Mutating a nanobody against Shal_3239

The target is the UPF0250 protein Shal_3239 from Shewanella halifaxensis.

Target sequence: MLDTKFDELMEFPSSFPFKIVGDASDTLADRVVAVAQSLAPDDYTPITKVSSKGTYNSVTIRITVTSKEQIEQLYTQLAAIEGVKRVL

Starting nanobody, numbered sequentially along the chain: DVQLVESGGGLVQAGGSLRLSCAASGFTFELDFMYWGRQAPGKGREWVSGIDDDDTPFAYASSVKGRFTISRDNAKNTLYLQMNNLKPEDTALYYCARVYEGSFFPFNFELHHWGQGTQVTVSS

Backbone model:
């Protein structure tokens, strides 16, 4: 595994975009916001897009992150959401 | 099949400019985040910058901030890196990347689809 050195390349705090792609669901955005609220309470307005075939939803949420560890926790918990295929 | 093809590298003098391109195919480019990375001789790969699906840049490396600009053209499925005021330490093989499908750890470079790269050499 190559060393990313991500924490050496970013200044914190930073507004970092997270994109969650999962099976189409009316509740995906709410579940994404719940994870964001648990780790970084804030006022969130996520943007949801539907794939051209309607099979997937894409939720984009910008979260102000304060450390590499918080980013890693966010990715881990977002990836654990039922039906999620990718967290970018 | 995902394909990423970088171009636009070359030999330039310090202070010069280059514009790199990355032609993408095999995925829904306009819905993905895209990244540039680089690898200097004898070093590991490092992040350069990322861009979201709405053409909004993020995560510029401090060494390139203010000099490099990431952008994309979703109609052409193409990612760009405008590099200005180039320095000899910018000499590297430059790659574009996206995260593998099914991957959840974008900060691990082993979890990215990478292009073959385009060489940038900056002479002093």
């Amino acid at each position: 595994m190559l060393d990313t050195k991500f924490d050496e390349l970013m200044e914190f705090p930073s507004s970092f975009p997270f994109k969650i792609v999962g099976d189409a669901s009316d509740t995906l955005a709410d579940r994404v916001v719940a994870v964001a609220q648990s780790l970084a309470p804030d006022d969130y307005t996520p943007i949801t897009k539907v794939s051209s075939k309607g099979t997937y939803n894409s939720v984009t949420i910008r979260i102000t992150v304060t450390s590499k560890e918080q980013i890693e926790q966010l990715y881990t918990q977002l990836a654990a959401i039922e039906g999620v295929k990718r967290v970018l | 099949d995902v394909q990423l093809v970088e171009s636009g590298g070359g030999l330039v003098q310090a202070g010069g400019s280059l514009r790199l391109s990355c032609a993408a195919s095999g995925f829904t480019f306009e819905l993905d985040f895209m990244y540039w990375g680089r690898q200097a001789p004898g070093k590991g790969r490092e992040w350069v910058s990322g861009i979201d699906d709405d053409d909004t840049p993020f995560a510029y490396a401090s060494s390139v901030k203010g000099r490099f600009t990431i952008s994309r053209d979703n109609a052409k499925n193409t990612l760009y890196l405008q590099m200005n005021n180039l320095k000899p330490e910018d000499t590297a093989l430059y790659y574009c990347a996206r995260v593998y499908e099914g991957s959840f750890f974008p900060f691990n470079f082993e979890l990215h689809h990478w292009g073959q790269g385009t060489q940038v050499t900056v002479s002093s």

All structures and binding effects here are computed, not measured.

Trial 1 makes L31->Q in CDR1 and F58->L in CDR2, and predicted affinity worsens. Neither parent nor variant can be placed reliably on the target, so there are no contacts to explain why.

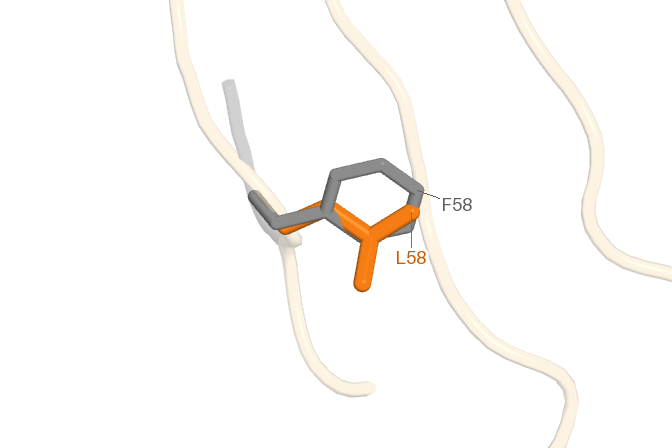
F58->L, with the old binder laid onto the new pose, the old side chain gray and the new one orange; target residues, blue in close-ups, are too distant to draw. Throughout, dashed lines are the polar contacts of just the one model drawn; the text counts only contacts that most of the models share.

With D53->G in CDR2 and F105->H in CDR3, the binder is predicted to bind less tightly. Its position is still uncertain, leaving the cause open, and the starting design remains the parent.

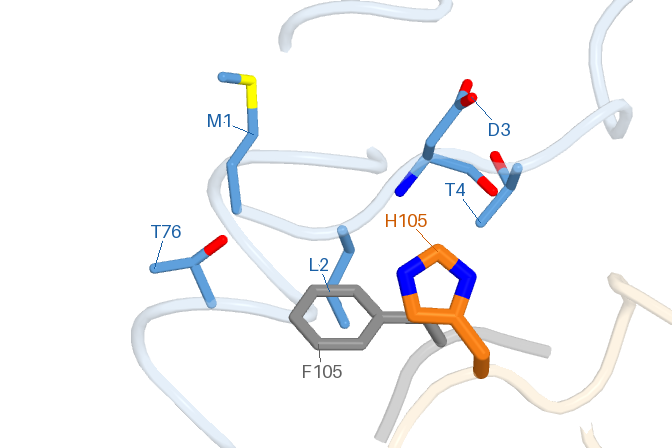
F105->H, with target residues M1, L2, D3, T4 and T76.

Given D54->N in CDR2 and N108->G in CDR3, the binder is expected to bind better. It now has a credible pose, with N54 grazing the target's strand residues I47, K49 and T60, while G108 makes no lasting contact. Either mutation could be responsible, and both are carried forward.

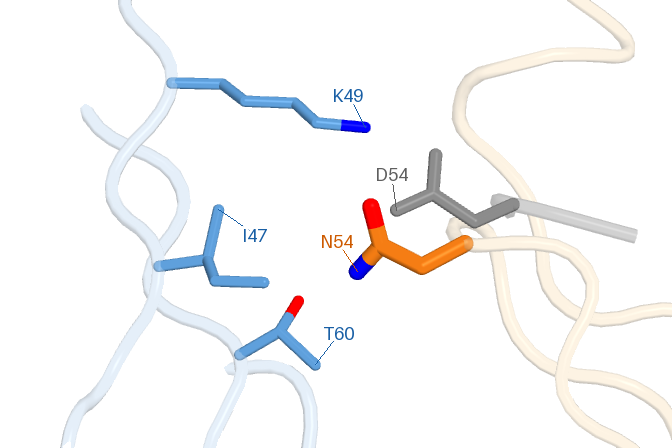
D54->N, with target residues I47, K49 and T60.

If you make T56->E in CDR2, modelled binding stays about level. T56 rests against target R62, whereas the glutamate meets it through a backbone hydrogen bond. Binder D53 gains a backbone hydrogen bond to target K49, but packing against target E11 and V87 is lost. These changes may cancel, and the parent keeps T56.

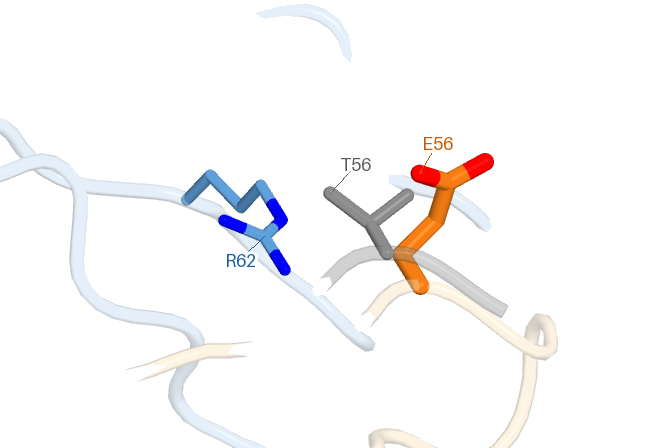
T56->E, with target R62.

Trial 5 makes L31->D, and predicted affinity improves. The aspartate retains the backbone hydrogen bond to target K19 and adds a hydrogen bond to target S52. Elsewhere, binder D32 forms a salt bridge and V99 a backbone hydrogen bond with target R86, and binder S62 pairs backbones with target L9, although binder F104 loses some packing. A small acid plausibly suits this lysine-bearing surface better than leucine does. D31 joins the parent.

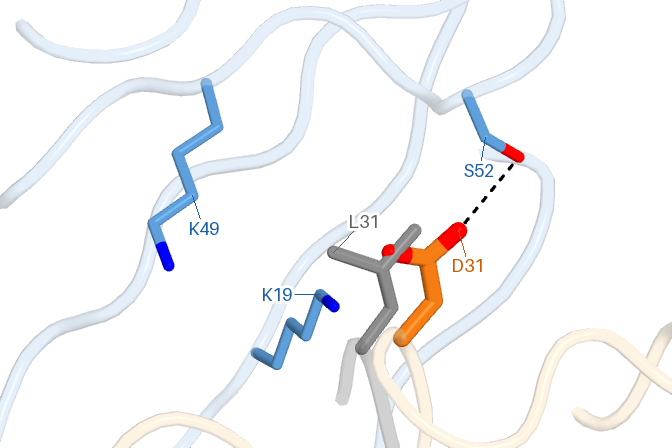
L31->D, with target residues K19, K49 and S52.

With R98->Y in CDR3, the binder appears in the model to hold less tightly. R98 lies near target R86, another positive charge, while the tyrosine has no consistent partner. Removing that repulsion ought to help, as should the new contact between binder V99 and target L88, so the contacts do not explain the loss.

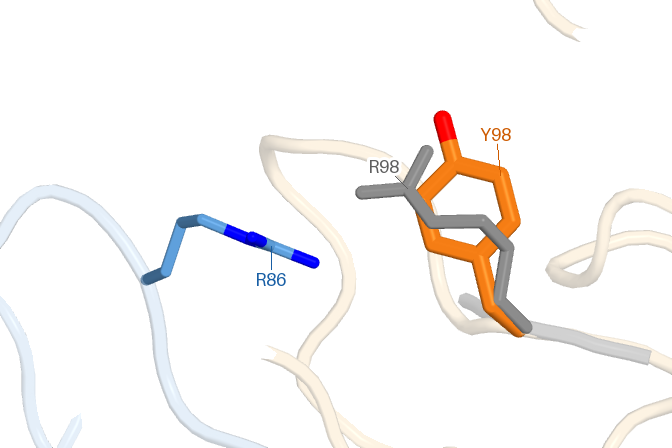
R98->Y, with target R86.

If the binder is given D53->N and F105->I, it is expected to bind far worse. In the parent, D53 forms a salt bridge with target K19, and F105 lies against target E72 and Y75. The variant has no dependable pose. Losing the charge, the aromatic ring or both could account for that.

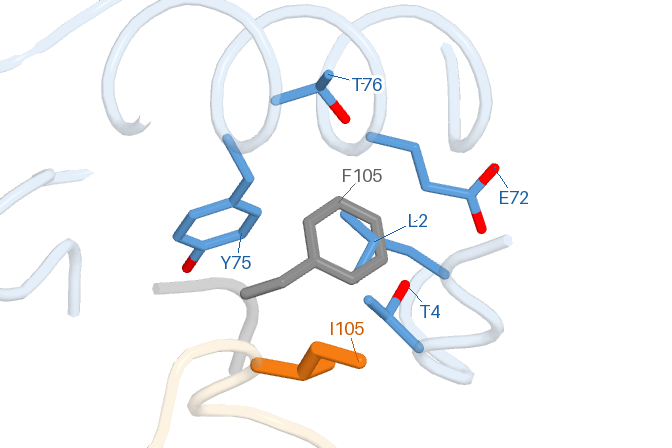
F105->I, with target residues L2, T4, E72, Y75 and T76.

Make D32->G in CDR1 and F107->V in CDR3, and computed binding goes down. Glycine gives up the salt bridge to target R86, and valine no longer reaches the hydrophobic patch of target L2, F6, I71 and Y75 that the phenylalanine covers. New framework contacts, including a salt bridge from binder K65 to target E11, apparently cannot compensate.

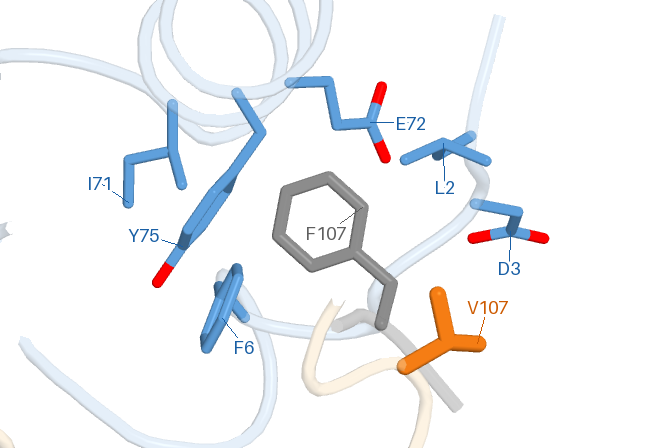
F107->V, with target residues including L2, F6, I71 and Y75.

Trial 9 pairs D52->Q in CDR2 with F104->H in CDR3, and predicted affinity worsens. Glutamine still sits against target P17 but lacks the aspartate's salt bridge to target R62. Histidine keeps the phenylalanine's contact with target A79 and loses the one with K85. The backbone pairing with target L9 also goes, so several losses may contribute.

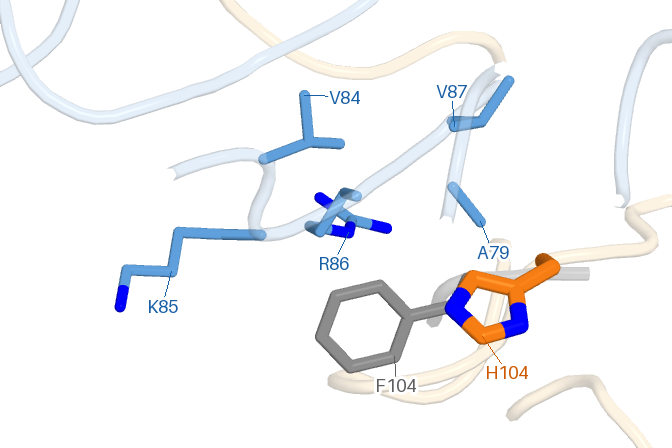
F104->H, with target residues A79, V84, K85, R86 and V87.

With P57->E in CDR2, the binder is predicted to bind less tightly. Proline only brushes target R62, and the glutamate gains a backbone hydrogen bond there, but binder V99 loses its bond to target R86. Proline's rigidity may help shape the loop, though the contacts alone do not settle this.

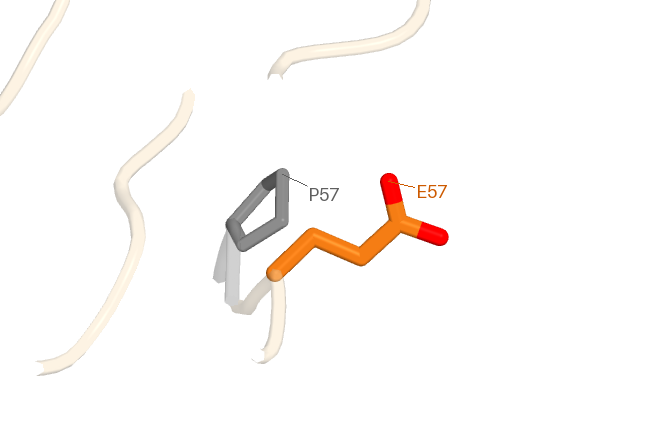
P57->E, with no target residue near enough to draw.

Given V99->E and E101->D in CDR3, the binder is expected to bind much worse. In the parent, V99 makes a backbone hydrogen bond to target R86 and E101 skims the same arginine; the variant cannot be positioned with confidence. More acid near an arginine is evidently no guarantee of a gain, perhaps because the loop's shape changes too.

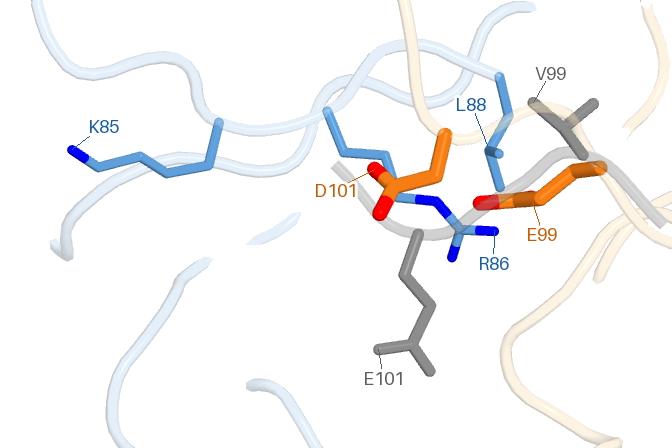
V99->E and E101->D, with the variant laid onto the parent's pose and target residues K85, R86 and L88.

If you make D32->V and E101->W, modelled binding falls. The tryptophan leans on target L88, but valine cannot keep the salt bridge to target R86. The pose shifts, separating binder F33 from target L88 and breaking the backbone pairing with target L9. Those losses seem to outweigh new contacts with target F6 and R62.

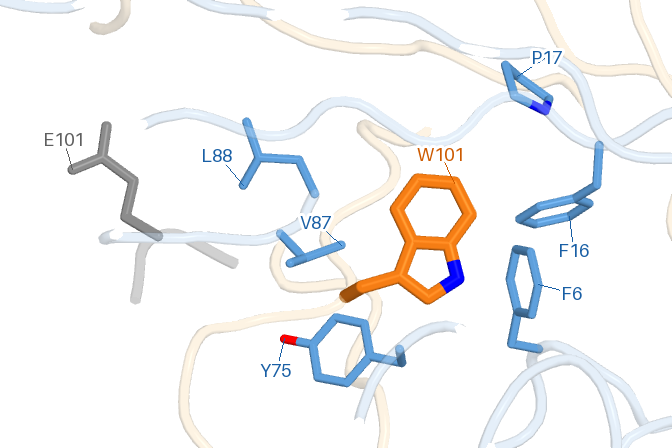
E101->W, with the old binder laid onto the new pose and target residues including Y75, V87 and L88.

Trial 13 makes F33->W in CDR1, and predicted affinity worsens sharply. F33 nestles among target P17, K19 and L88, and with tryptophan there is no longer a trustworthy pose. Since this is the only mutation, the likely reading is that the larger ring does not fit.

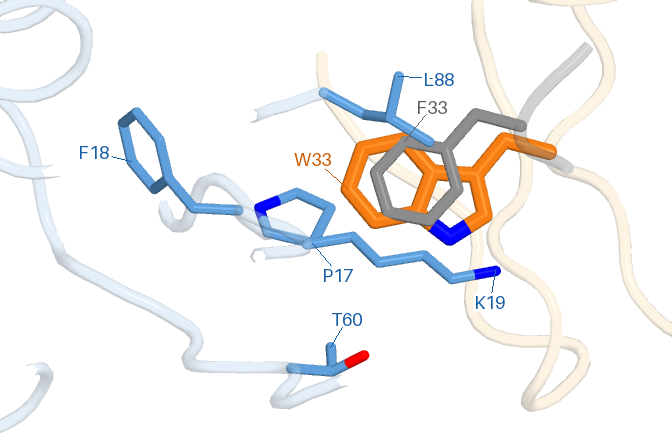
F33->W, with target residues P17, F18, K19, T60 and L88.

With D52->N, the binder is predicted to bind far less tightly. D52 touches target P17 and forms the salt bridge with target R62, while the variant's placement is uncertain. Asparagine is nearly the same size but neutral, which points to the charge as important, consistent with the earlier glutamine variant.

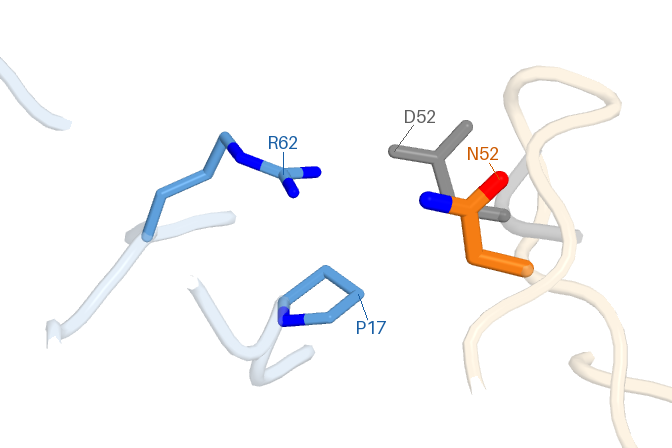
D52->N, with target residues P17 and R62.

If the binder is given Y100->D and S103->A in CDR3, it is expected to bind far better. In the parent, Y100 hardly reaches target R86 and S103 pairs backbones with target V87. Now D100 and A103 both make backbone hydrogen bonds to target R86. Further away, binder D31 and D53 gain salt bridges to target K49, and D53 hydrogen-bonds to target T60. Among the losses is the bridge from binder D32 to target R86, which is therefore dispensable here. The gain may reflect better seating across all three loops, and cannot be assigned to either mutation alone. Both enter the parent.

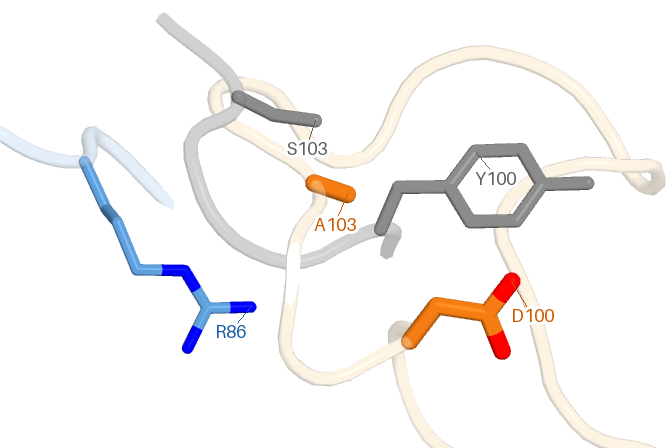
Y100->D and S103->A, with target R86.

Make D52->E in CDR2 and F109->L in CDR3, and computed binding drops steeply. Glutamate keeps the contact with target P17 and the bridge to R62, and neither residue at binder position 109 engages the target steadily. The pose shifts, however, costing the bridge from binder D31 to target K49 and the contacts of binder D53 and N54 with target T60 and I47. The longer acid may displace the binder, or leucine may alter CDR3 from within. The parent stands.

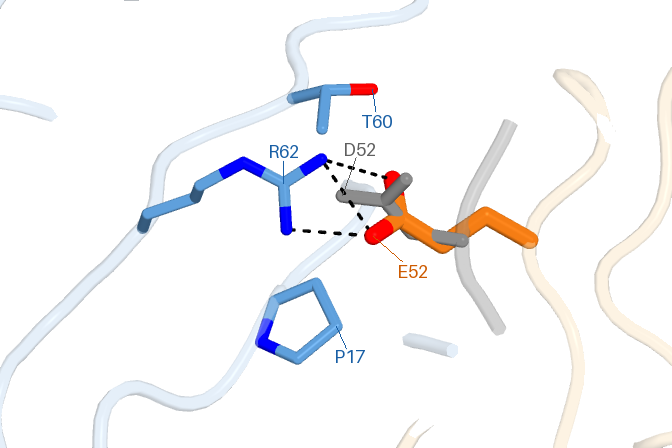
D52->E, with target residues P17, T60 and R62.

The best design overall comes from trial 15 and carries L31->D, D54->N, Y100->D, S103->A and N108->G. It is predicted to bind far better than the start, with an interface modelled at moderate confidence.

Final sequence: DVQLVESGGGLVQAGGSLRLSCAASGFTFEDDFMYWGRQAPGKGREWVSGIDDNDTPFAYASSVKGRFTISRDNAKNTLYLQMNNLKPEDTALYYCARVDEGAFFPFGFELHHWGQGTQVTVSS

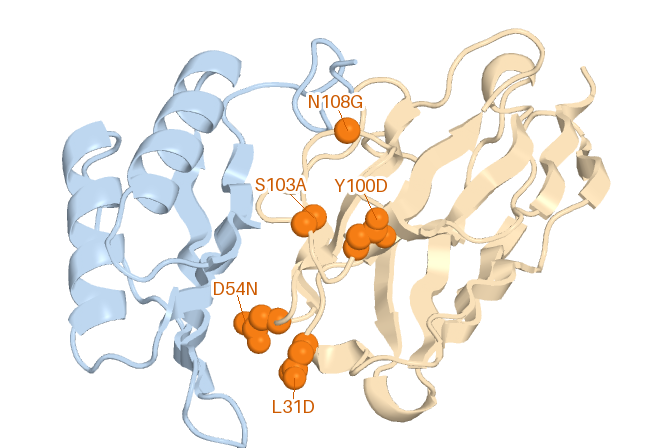
The final complex, with the target pale blue, the binder pale orange and side chains that differ from the start as orange spheres.

Against this target, the predictions favor short acids facing the basic strand residues: binder D31 at target K49, D53 at target K19 and K49, and D52 at target R62. Single mutations support aspartate at binder positions 31 and 52, while the evidence at 53 comes from paired changes. They also favor a CDR3 that engages target R86 through backbone hydrogen bonds, here from D100, E101 and A103.

Phenylalanines supply much of the modelled packing. Binder F33 and F58 meet target P17, while F104, F105 and F107 cover the surface around target A79, Y75 and F6, with F104 also pairing backbones with target V87. The predictions argue most clearly against enlarging binder F33 to tryptophan or neutralizing D52. Lengthening D52 or replacing the other interface phenylalanines also looks unfavorable, although those mutations never appear alone. Binder P57 and R98 are best kept too, even though their contacts say little about why.